The surface this nanobody covers on its target, a DUF1795 domain-containing protein from Pseudomonas, is made up of one face of a helix, neighbouring β-strands and the loops around them. All the structures and effects described here are predictions, and none rests on a binding measurement.

Target sequence: MARYLTQDLNVDLGDEMPEDTTLNMLQFRERQTTLVIARSALPEHQTLDEAYAFQLDLLHKRLAALTCTDPVTVFIGKDKPVEGREAVLQFTHANKPMYQLQLACQLPGQQRLLVLNYSKHSALSEADIGHWRAIKDSLHFA

Starting binder: QVQLVESGGGLVQVGGSLRLSCVVSGSISVFDLLGWYRQAPGKRREMVADILNGVLINYAGSVKGRFTISRDNAKKTSYLQMNNVKPEDTGVYYCRLETPRDYWGQGTQVTVSS

Backbone model:
């Protein structure tokens, strides 16, 4: 029995498990940060590293004033079973600065990509980084 | 093999609205760059809007506030909502998908009449 829970809805979806194709944008008004959760296929025969390298190349071509750390391997989820890549980005978009923490991972046993972007229009504070870390540590993969 | 098919073009009155669609055959990653371009008669093809990482949206200055790009991952479809259209919006509109390969649709005609 599939249930779908949001801030405003609790819906019984019946017996068929849906494929979740949503994009989530969660704004933290007091922190002035935004968390975006994006889901997609990882194209057949493409690894996470290949997809991430392509994205970095594209970002450098399209974004003004981009600085980006080299991606590091991270382990996320309860008991850290899932391998991902994390980078710190700073760039200008629509004439505003953007400070972003990006995590990308492949869902276990699937050709599916999950990307979390935590961003702010000013430098991320120690509290913001703590919030990001707590979010990552809380992930539970189904 | 990826193919892009645009639809929704046609005749629209000045100040009116039109919604273009681009259906992608094949897999799309959130890392891919999905965009709309246009070419008016006698002019170069120009970027209208694109969407990077599903959230970083860029618009040409001439369409800001009037056009909206969006994407439906379930339908593998990009939309360009064109509001308050002007005569200068007349042209052939192309969908583009940048992956490690670069894909273009065949285009759909938009004609703005007074």
């Amino acid at each position: 029995m599939a249930r779908y829970l949001t801030q405003d809805l609790n819906v019984d979806l019946g017996d068929e498990m849906p494929e979740d194709t949503t994009l989530n944008m969660l704004q933290f008004r007091e922190r002035q940060t935004t968390l975006v959760i994006a889901r997609s296929a990882l194209p057949e025969h493409q690894t996470l590293d290949e997809a991430y390298a392509f994205q970095l190349d594209l970002l450098h071509k399209r974004l003004a004033a981009l600085t980006c750390t080299d991606p590091v391997t991270v382990f996320i989820g309860k008991d850290k079973p899932v391998e991902g890549r994390e980078a710190v980005l700073q760039f200008t978009h629509a004439n505003k600065p953007m400070y972003q923490l990006q995590l990308a991972c492949q869902l276990p046993g699937q050709q599916r990509l999950l990307v979390l972007n935590y961003s702010k229009h000013s430098a991320l504070s120690e509290a913001d980084i703590g919030h990001w870390r707590a979010i990552k540590d809380s992930l539970h993969f189904a | 093999q990826v193919q892009l098919v645009e639809s929704g073009g046609g005749l629209v009155q000045v100040g009116g609205s039109l919604r273009l669609s681009c259906v992608v055959s094949g897999s799309i990653s959130v890392f891919d760059l999905l965009g709309w371009y246009r070419q008016a008669p006698g002019k170069r093809r120009e970027m209208v809007a694109d969407i990077l990482n599903g959230v970083l949206i860029n618009y040409a200055g001439s369409v800001k506030g009037r056009f909206t790009i969006s994407r439906d991952n379930a339908k593998k479809t990009s939309y360009l909502q064109m509001n308050n259209v002007k005569p200068e919006d007349t042209g052939v509109y192309y969908c583009r998908l940048e992956t490690p390969r670069d894909y273009w649709g065949q285009g759909t005609q938009v004609t703005v009449s007074s």

Numbering is sequential along each chain, with no antibody scheme. Each candidate is built on the template, the best design so far, and compared with it. The template changes only when a candidate beats it.

With Glu98Leu and Thr99Tyr in CDR3, the binder is expected to bind far less tightly. In the template, Glu98 forms a salt bridge with target Arg62, while Thr99 only grazes target Phe54. Leucine cannot pair with a charge, but the candidate yields no reliable bound structure, so the cause stays open.

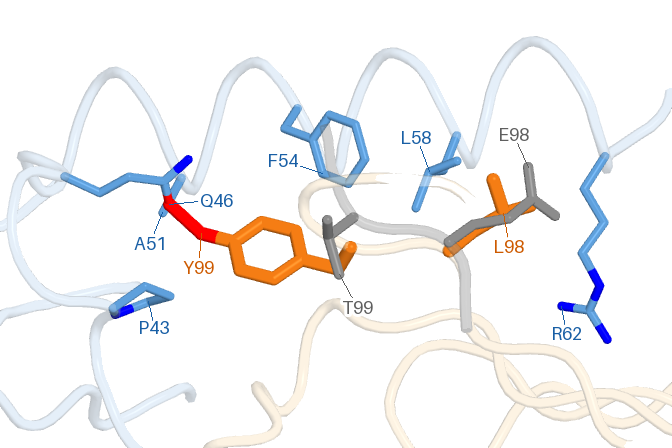
Glu98Leu and Thr99Tyr near target Phe54, Leu58 and Arg62, with old side chains gray, new ones orange and target residues blue. The close-ups each come from a single predicted structure, whose polar contacts are dashed; a bond that most other predictions lack is treated as absent in the text.

In the Ser27Asp variant, the binder's predicted hold on the target is essentially unchanged. This CDR1 position moves from packing on target Pro43 to packing on target Ala41, apparently an even exchange. The template keeps serine.

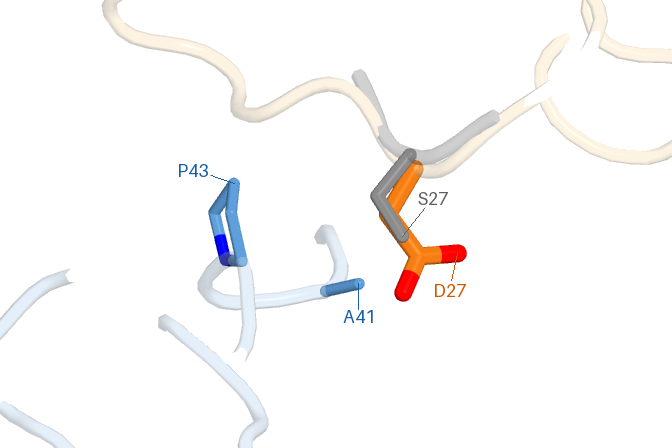
Ser27Asp beside target Ala41 and Pro43.

The modelled interaction suffers badly with Phe31Trp and Thr99Met. Phe31 of CDR1 sits between helix and sheet, against target Ala51, Tyr52, Gln55, Ala104, Leu113 and Val115. Tryptophan may be too large for this mostly nonpolar pocket, but no dependable placement of the binder emerges, and Met99 could also be responsible.

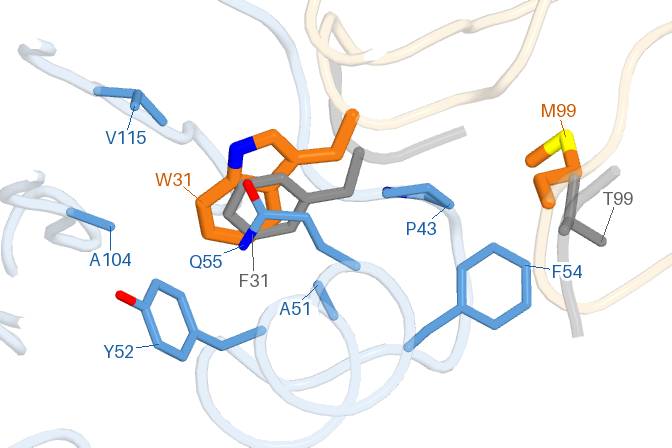
Phe31Trp and Thr99Met with target Ala51, Tyr52, Phe54, Gln55, Ala104 and Val115.

For Ser29Tyr in CDR1 with Asp50Trp in CDR2, the predicted change in binding is a decrease. Tyr29 extends serine's contact with target Pro43 to Ala41 and Leu42, and Trp50 lies against target Arg62, which aspartate hardly reached. Meanwhile binder Val30 loses target Ala38. Added bulk may therefore disturb existing packing even as it makes new contacts.

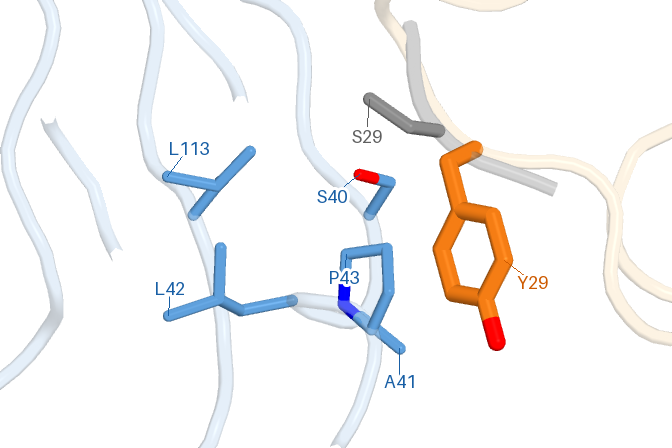
Ser29Tyr beside target Ala41, Leu42 and Pro43.

Ile28Tyr, in CDR1, is computed to be strongly stabilizing for binding. Both side chains only brush target Ser40 and Ala41, and tyrosine also brushes Pro43. Elsewhere, framework Asn73 gains a hydrogen bond to the backbone of target Thr21, while binder Val30 loses target Leu113 and Val115. These contacts hardly explain so large a gain, though the loop may be seated differently. Tyr28 enters the template.

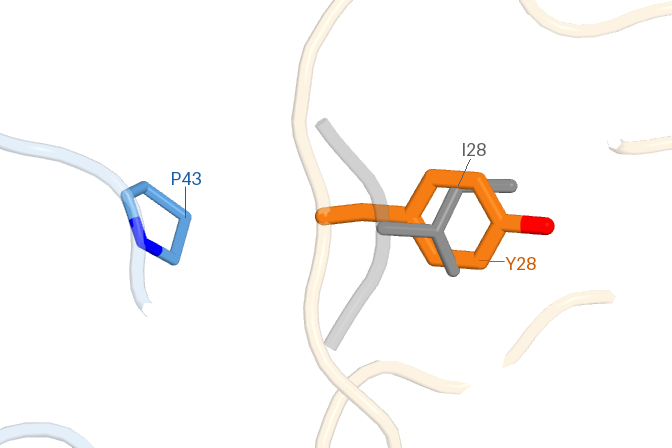
Ile28Tyr near target Pro43.

For the Leu56Gln variant, the interface is predicted to bind far worse. Leu56 of CDR2 rests against target Leu63, Phe91 and His93, and glutamine keeps the two rings but loses Leu63. A polar amide is probably a poor substitute for leucine on this largely hydrophobic patch.

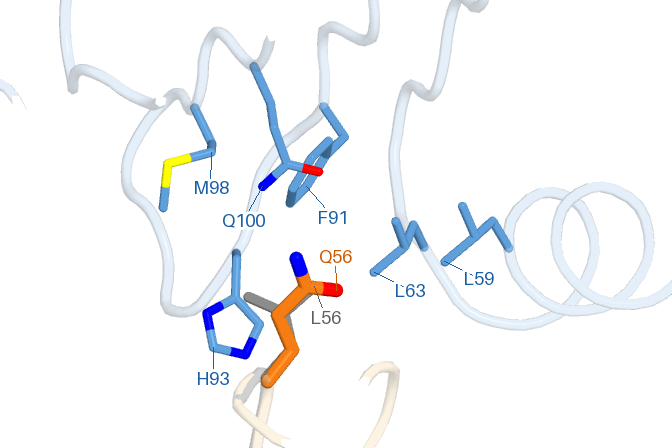
Leu56Gln among target Leu59, Leu63, Phe91 and His93.

With Tyr28Ile and Arg101Gly, the binder is expected to bind much more weakly. Position 28 loses its light touch on target Pro43, and CDR3 position 101 has no steady contact in either form. Binder Ser29 and Val30 regain some packing, but Phe31 loses target Ala104 and Asn58 loses its hydrogen bond to target His93. The result agrees with the earlier benefit of Tyr28, although Gly101 may contribute.

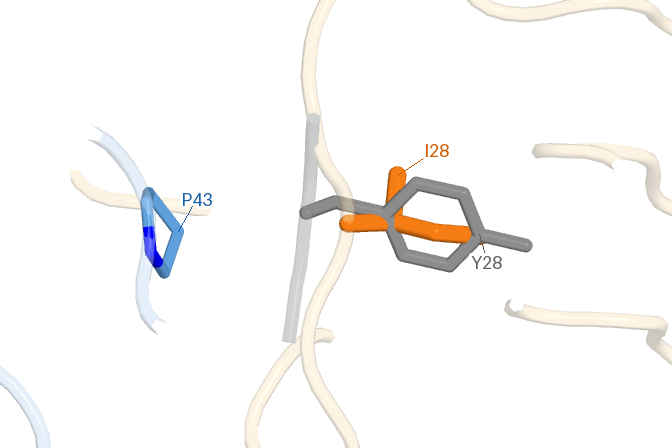
Tyr28Ile near target Pro43.

In the variant with Leu56Phe and Pro100Arg, the binder's modelled hold is far weaker. Phenylalanine, like glutamine, keeps target Phe91 and His93 but misses Leu63, and the bond from binder Asn58 to His93 disappears. In CDR3, Arg100 trades proline's packing on target Phe54 for a salt bridge with target Glu50. Position 56 may need leucine's shape as well as its hydrophobicity, though either mutation could cause the loss.

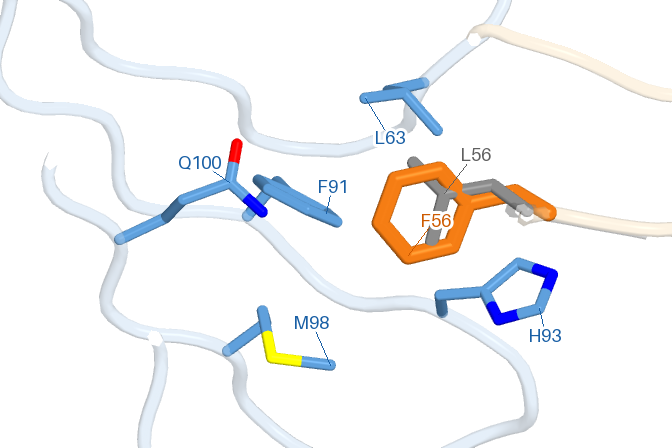
Leu56Phe among target Leu63, Phe91 and His93.

The predicted interaction benefits from Ser27Asp with Leu33Ala, both in CDR1. Asp27 packs on target Ala41, which serine only skimmed, while Ala33 gives up most of leucine's contact with target Leu58. Binder Val30 regains target Val115, and binder Leu52 now leans on target Arg62. Since Ser27Asp was neutral on the earlier template, the smaller Ala33 may be letting its neighbours settle, but it is not tested alone. Both join the template.

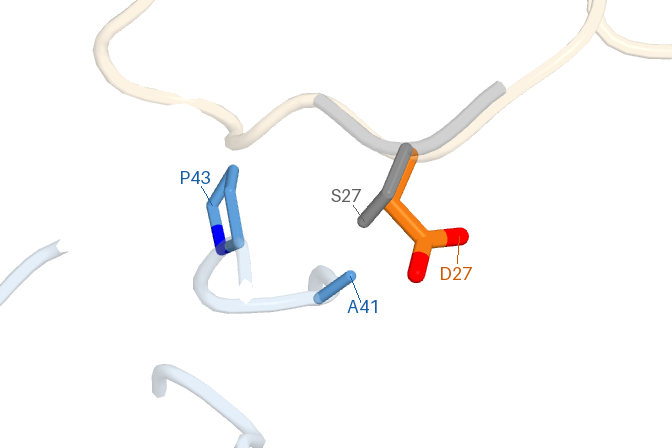
Ser27Asp beside target Ala41 and Pro43.

For Ser29Glu with Asp32Glu in CDR1, the predicted change in binding is a large decrease. Glu29 packs on target Ser40 in place of serine's scattered light contacts, and Glu32 loses aspartate's slight touch on target Phe54. Binder Glu98 gains target Leu58, but Val30 loses target Val115 and framework Tyr37 loses a hydrogen bond to target Arg62. Neither glutamate finds a salt bridge, so their long charged side chains may cost more than they return.

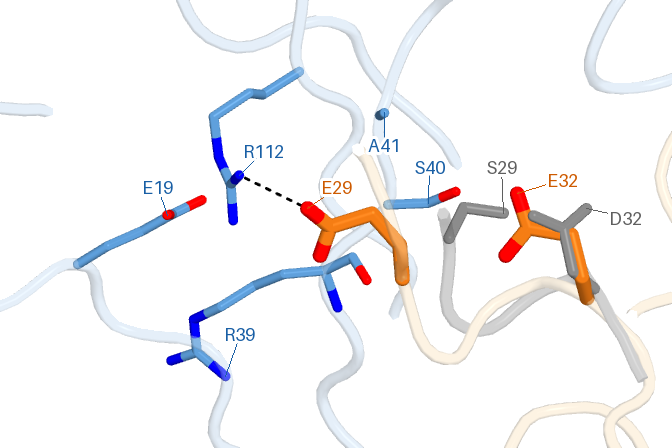
Ser29Glu and Asp32Glu near target Arg39, Ser40 and Ala41, with the old binder laid onto the new pose.

Val30Asn with Asn58Trp is computed to destabilize binding. Asn30 keeps the backbone hydrogen bond to target Ser40, which needs no particular side chain, but loses valine's packing on target Ala38 and Val115. In CDR2, Trp58 replaces the hydrogen bond to target His93 with packing on Arg62, Leu63 and His93. Binder Leu52 loses Arg62 and Leu63, and Tyr37 its bond to Arg62, so tryptophan may simply be displacing its neighbours.

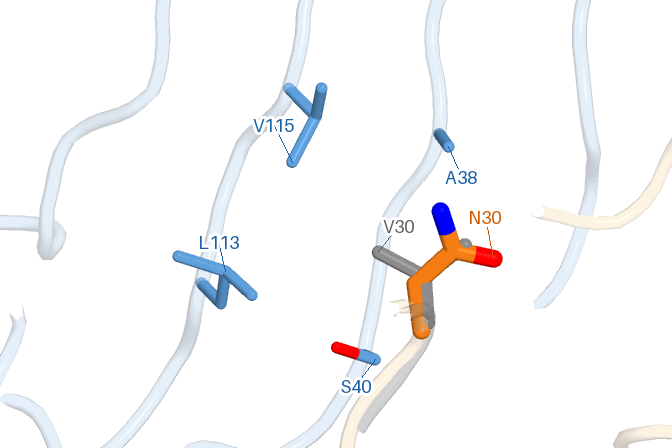
Val30Asn with target Ala38, Ser40, Leu113 and Val115.

For the variant with Phe31Leu and Asp32Gly, the interface is predicted to bind better. Leu31 keeps all of phenylalanine's partners except target Ala104, and Gly32 lies lightly against target Phe54, Gln55 and Leu58. Binder Val30 exchanges target Val115 for packing on Ser40, and binder Glu98 gains Phe54. A smaller pocket residue and one less charge may let CDR1 fit the helix more comfortably. The two cannot be separated, and both enter the template.

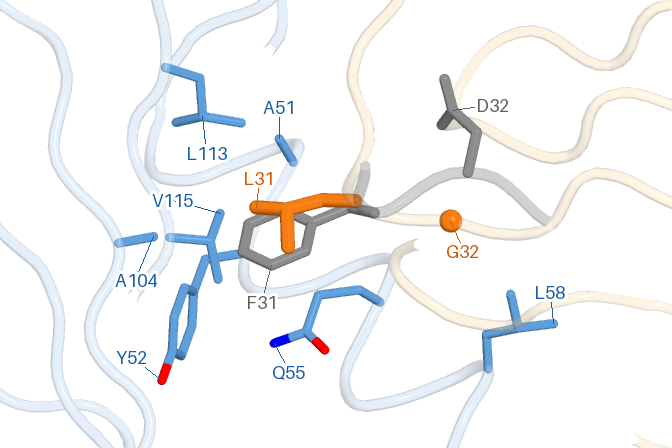
Phe31Leu and Asp32Gly with target Ala51, Tyr52, Gln55, Leu58, Leu113 and Val115.

With Ser29Asn, the binder is expected to bind less tightly. Asparagine replaces serine's diffuse contacts with a hydrogen bond to target Gln46. However, binder Leu52 loses target Leu58, Val55 loses target Leu23, and Asn73 loses its bond to target Thr21. Accommodating the larger residue seems to shift the binder at a cost the new bond does not repay.

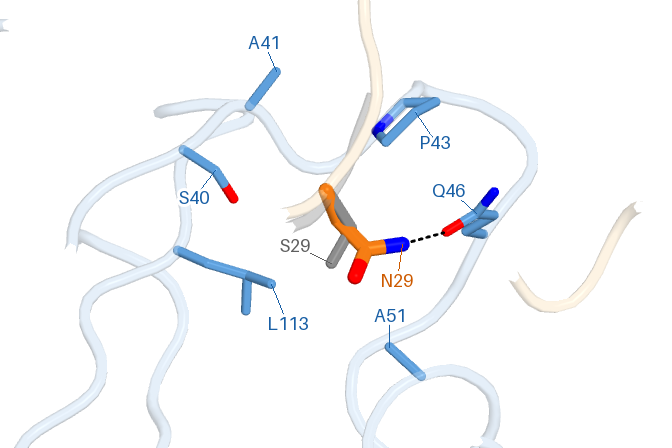
Ser29Asn among target Ser40, Ala41, Pro43 and Gln46.

In the variant with Leu56Gln and Pro100Tyr, the computed hold on the target is much weaker. Gln56 hydrogen-bonds to target His93 but again misses Leu63. Tyr100 keeps proline's contact with target Gln46 and swaps Phe54 for Glu50, while binder Val30, Leu52 and Val55 each lose a packing partner. Given its earlier result alone, Leu56Gln could account for much of this.

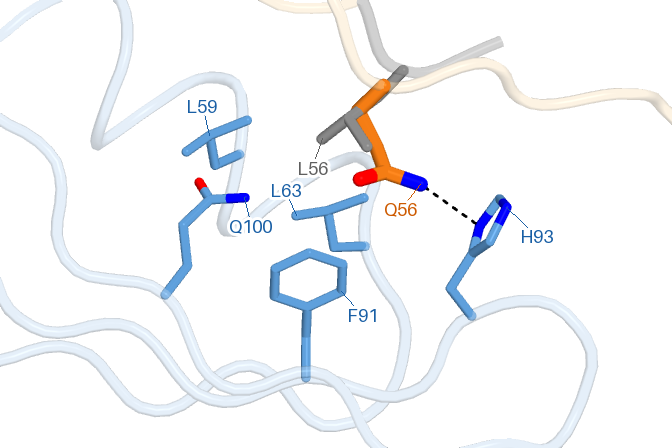
Leu56Gln among target Leu59, Leu63, Phe91 and His93.

The modelled interaction suffers with Val55Glu and Glu98Leu. In CDR2, Glu55 leaves valine's partner, target Leu23, to pack on target Val36 and hydrogen-bond to target Asn117. Leu98 still touches target Phe54 but gives up the salt bridge with Arg62. The new contacts apparently do not make up for the old ones.

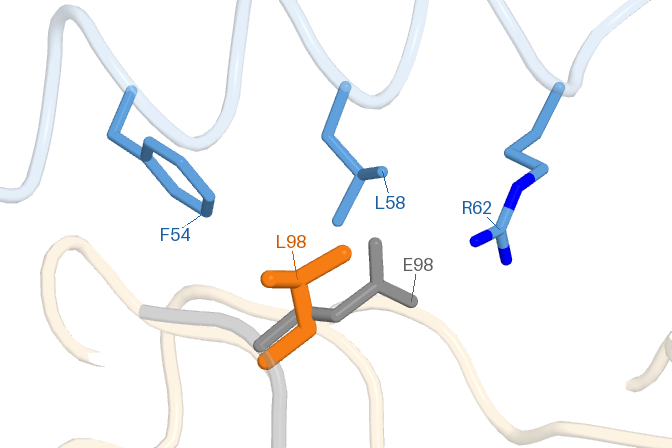
Glu98Leu with target Phe54, Leu58 and Arg62.

For Gly32Tyr with Pro100Tyr, the predicted change in binding is a steep decrease. Despite its size, Tyr32 only grazes the target, while Tyr100 keeps target Phe54 and loses Gln46. Some contacts appear elsewhere, but binder Asp27 loses target Ala41, Leu31 loses target Tyr52, and Leu52 loses target Leu58. The two rings may crowd the same stretch of helix.

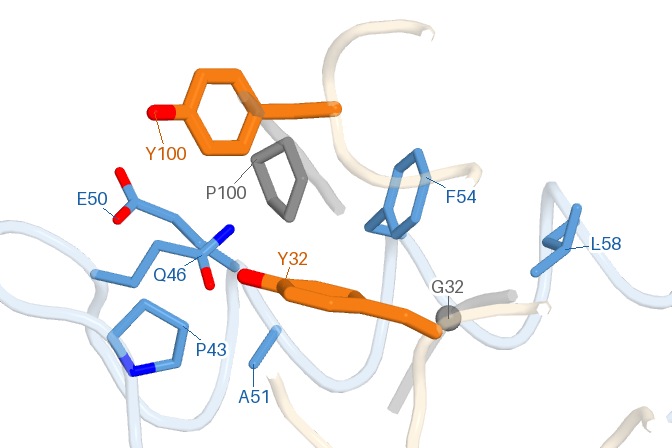
Gly32Tyr and Pro100Tyr near target Pro43, Gln46, Phe54 and Leu58.

Glu98Val with Arg101Thr is computed to be destabilizing for binding. Val98 packs on target Phe54 and Leu58 but cannot pair with Arg62, and Thr101 barely reaches target His45, on which arginine rested. Binder Tyr37 loses its bond to Arg62, and Leu31 loses target Tyr52. Binder Arg96 no longer lies close to the like-charged Arg62, but that relief seems insufficient.

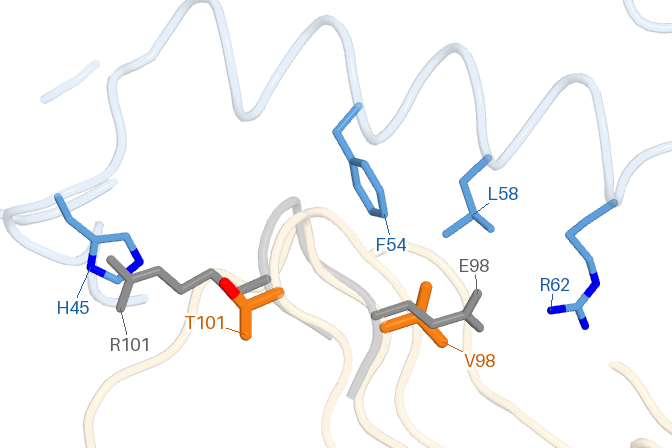
Glu98Val and Arg101Thr with target His45, Phe54, Leu58 and Arg62.

For the variant with Val30Ile and Asp50Leu, the interface is predicted to bind about the same. Ile30 keeps its packing and backbone bond to target Ser40 but loses Ala38. Leu50 packs on target Arg62 in place of the salt bridge that Asp50 now makes. Binder Asn58 gains a bond to the Arg62 backbone, and Val55 loses target Leu23. Gains and losses appear to cancel, and the template stays.

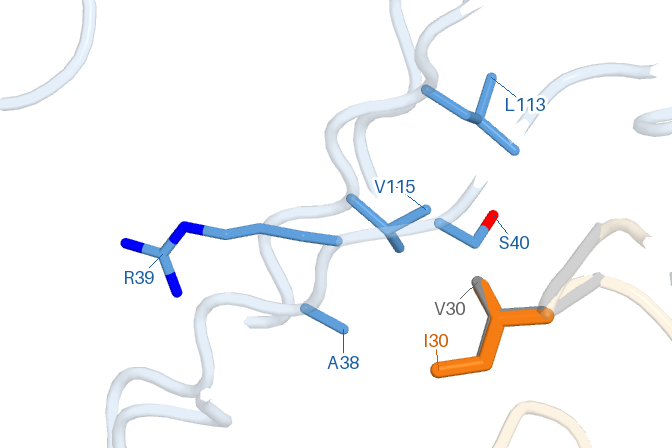
Val30Ile with target Ala38, Ser40, Leu113 and Val115.

The best design overall carries Ser27Asp, Ile28Tyr, Phe31Leu, Asp32Gly and Leu33Ala, all in CDR1. Its interface is modelled with confidence, and it is predicted to bind far better than the starting binder.

Final binder: QVQLVESGGGLVQVGGSLRLSCVVSGDYSVLGALGWYRQAPGKRREMVADILNGVLINYAGSVKGRFTISRDNAKKTSYLQMNNVKPEDTGVYYCRLETPRDYWGQGTQVTVSS

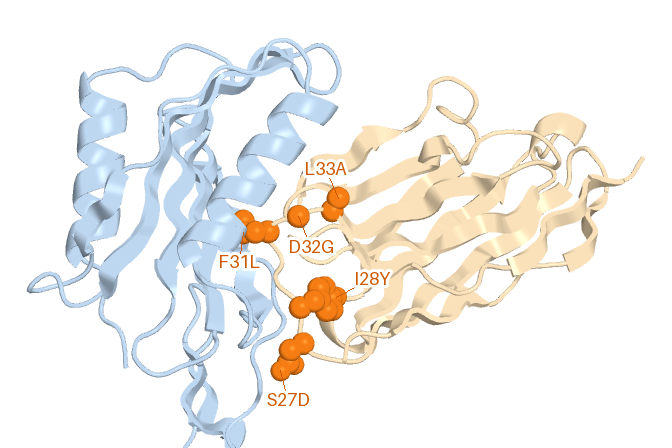
The final complex, with the target pale blue, the binder pale orange and side chains that differ from the start shown as orange spheres.

Against this target, the predictions favor well-fitted hydrophobic side chains at the centre of the interface. In the binder these are Leu31 in the pocket between helix and sheet, valine or perhaps isoleucine at 30 against target Ser40, Leu52 along the helix, and Leu56 reaching target Leu63, Phe91 and His93. Around them, the models prefer Tyr28, for reasons the contacts leave unclear, and small residues at 29, 32 and 33, although the evidence for 32 and 33 comes from paired mutations.

The favored designs also keep binder Asn58 bonded to target His93, Glu98 paired with target Arg62, and Pro100 on target Phe54. Every replacement at these positions is predicted to bind worse, always alongside a second mutation, whereas the Asp50 salt bridge appears more dispensable. The predictions argue against glutamine at 56, added bulk at 29 and 32, and new polar bonds gained at the expense of existing hydrophobic packing.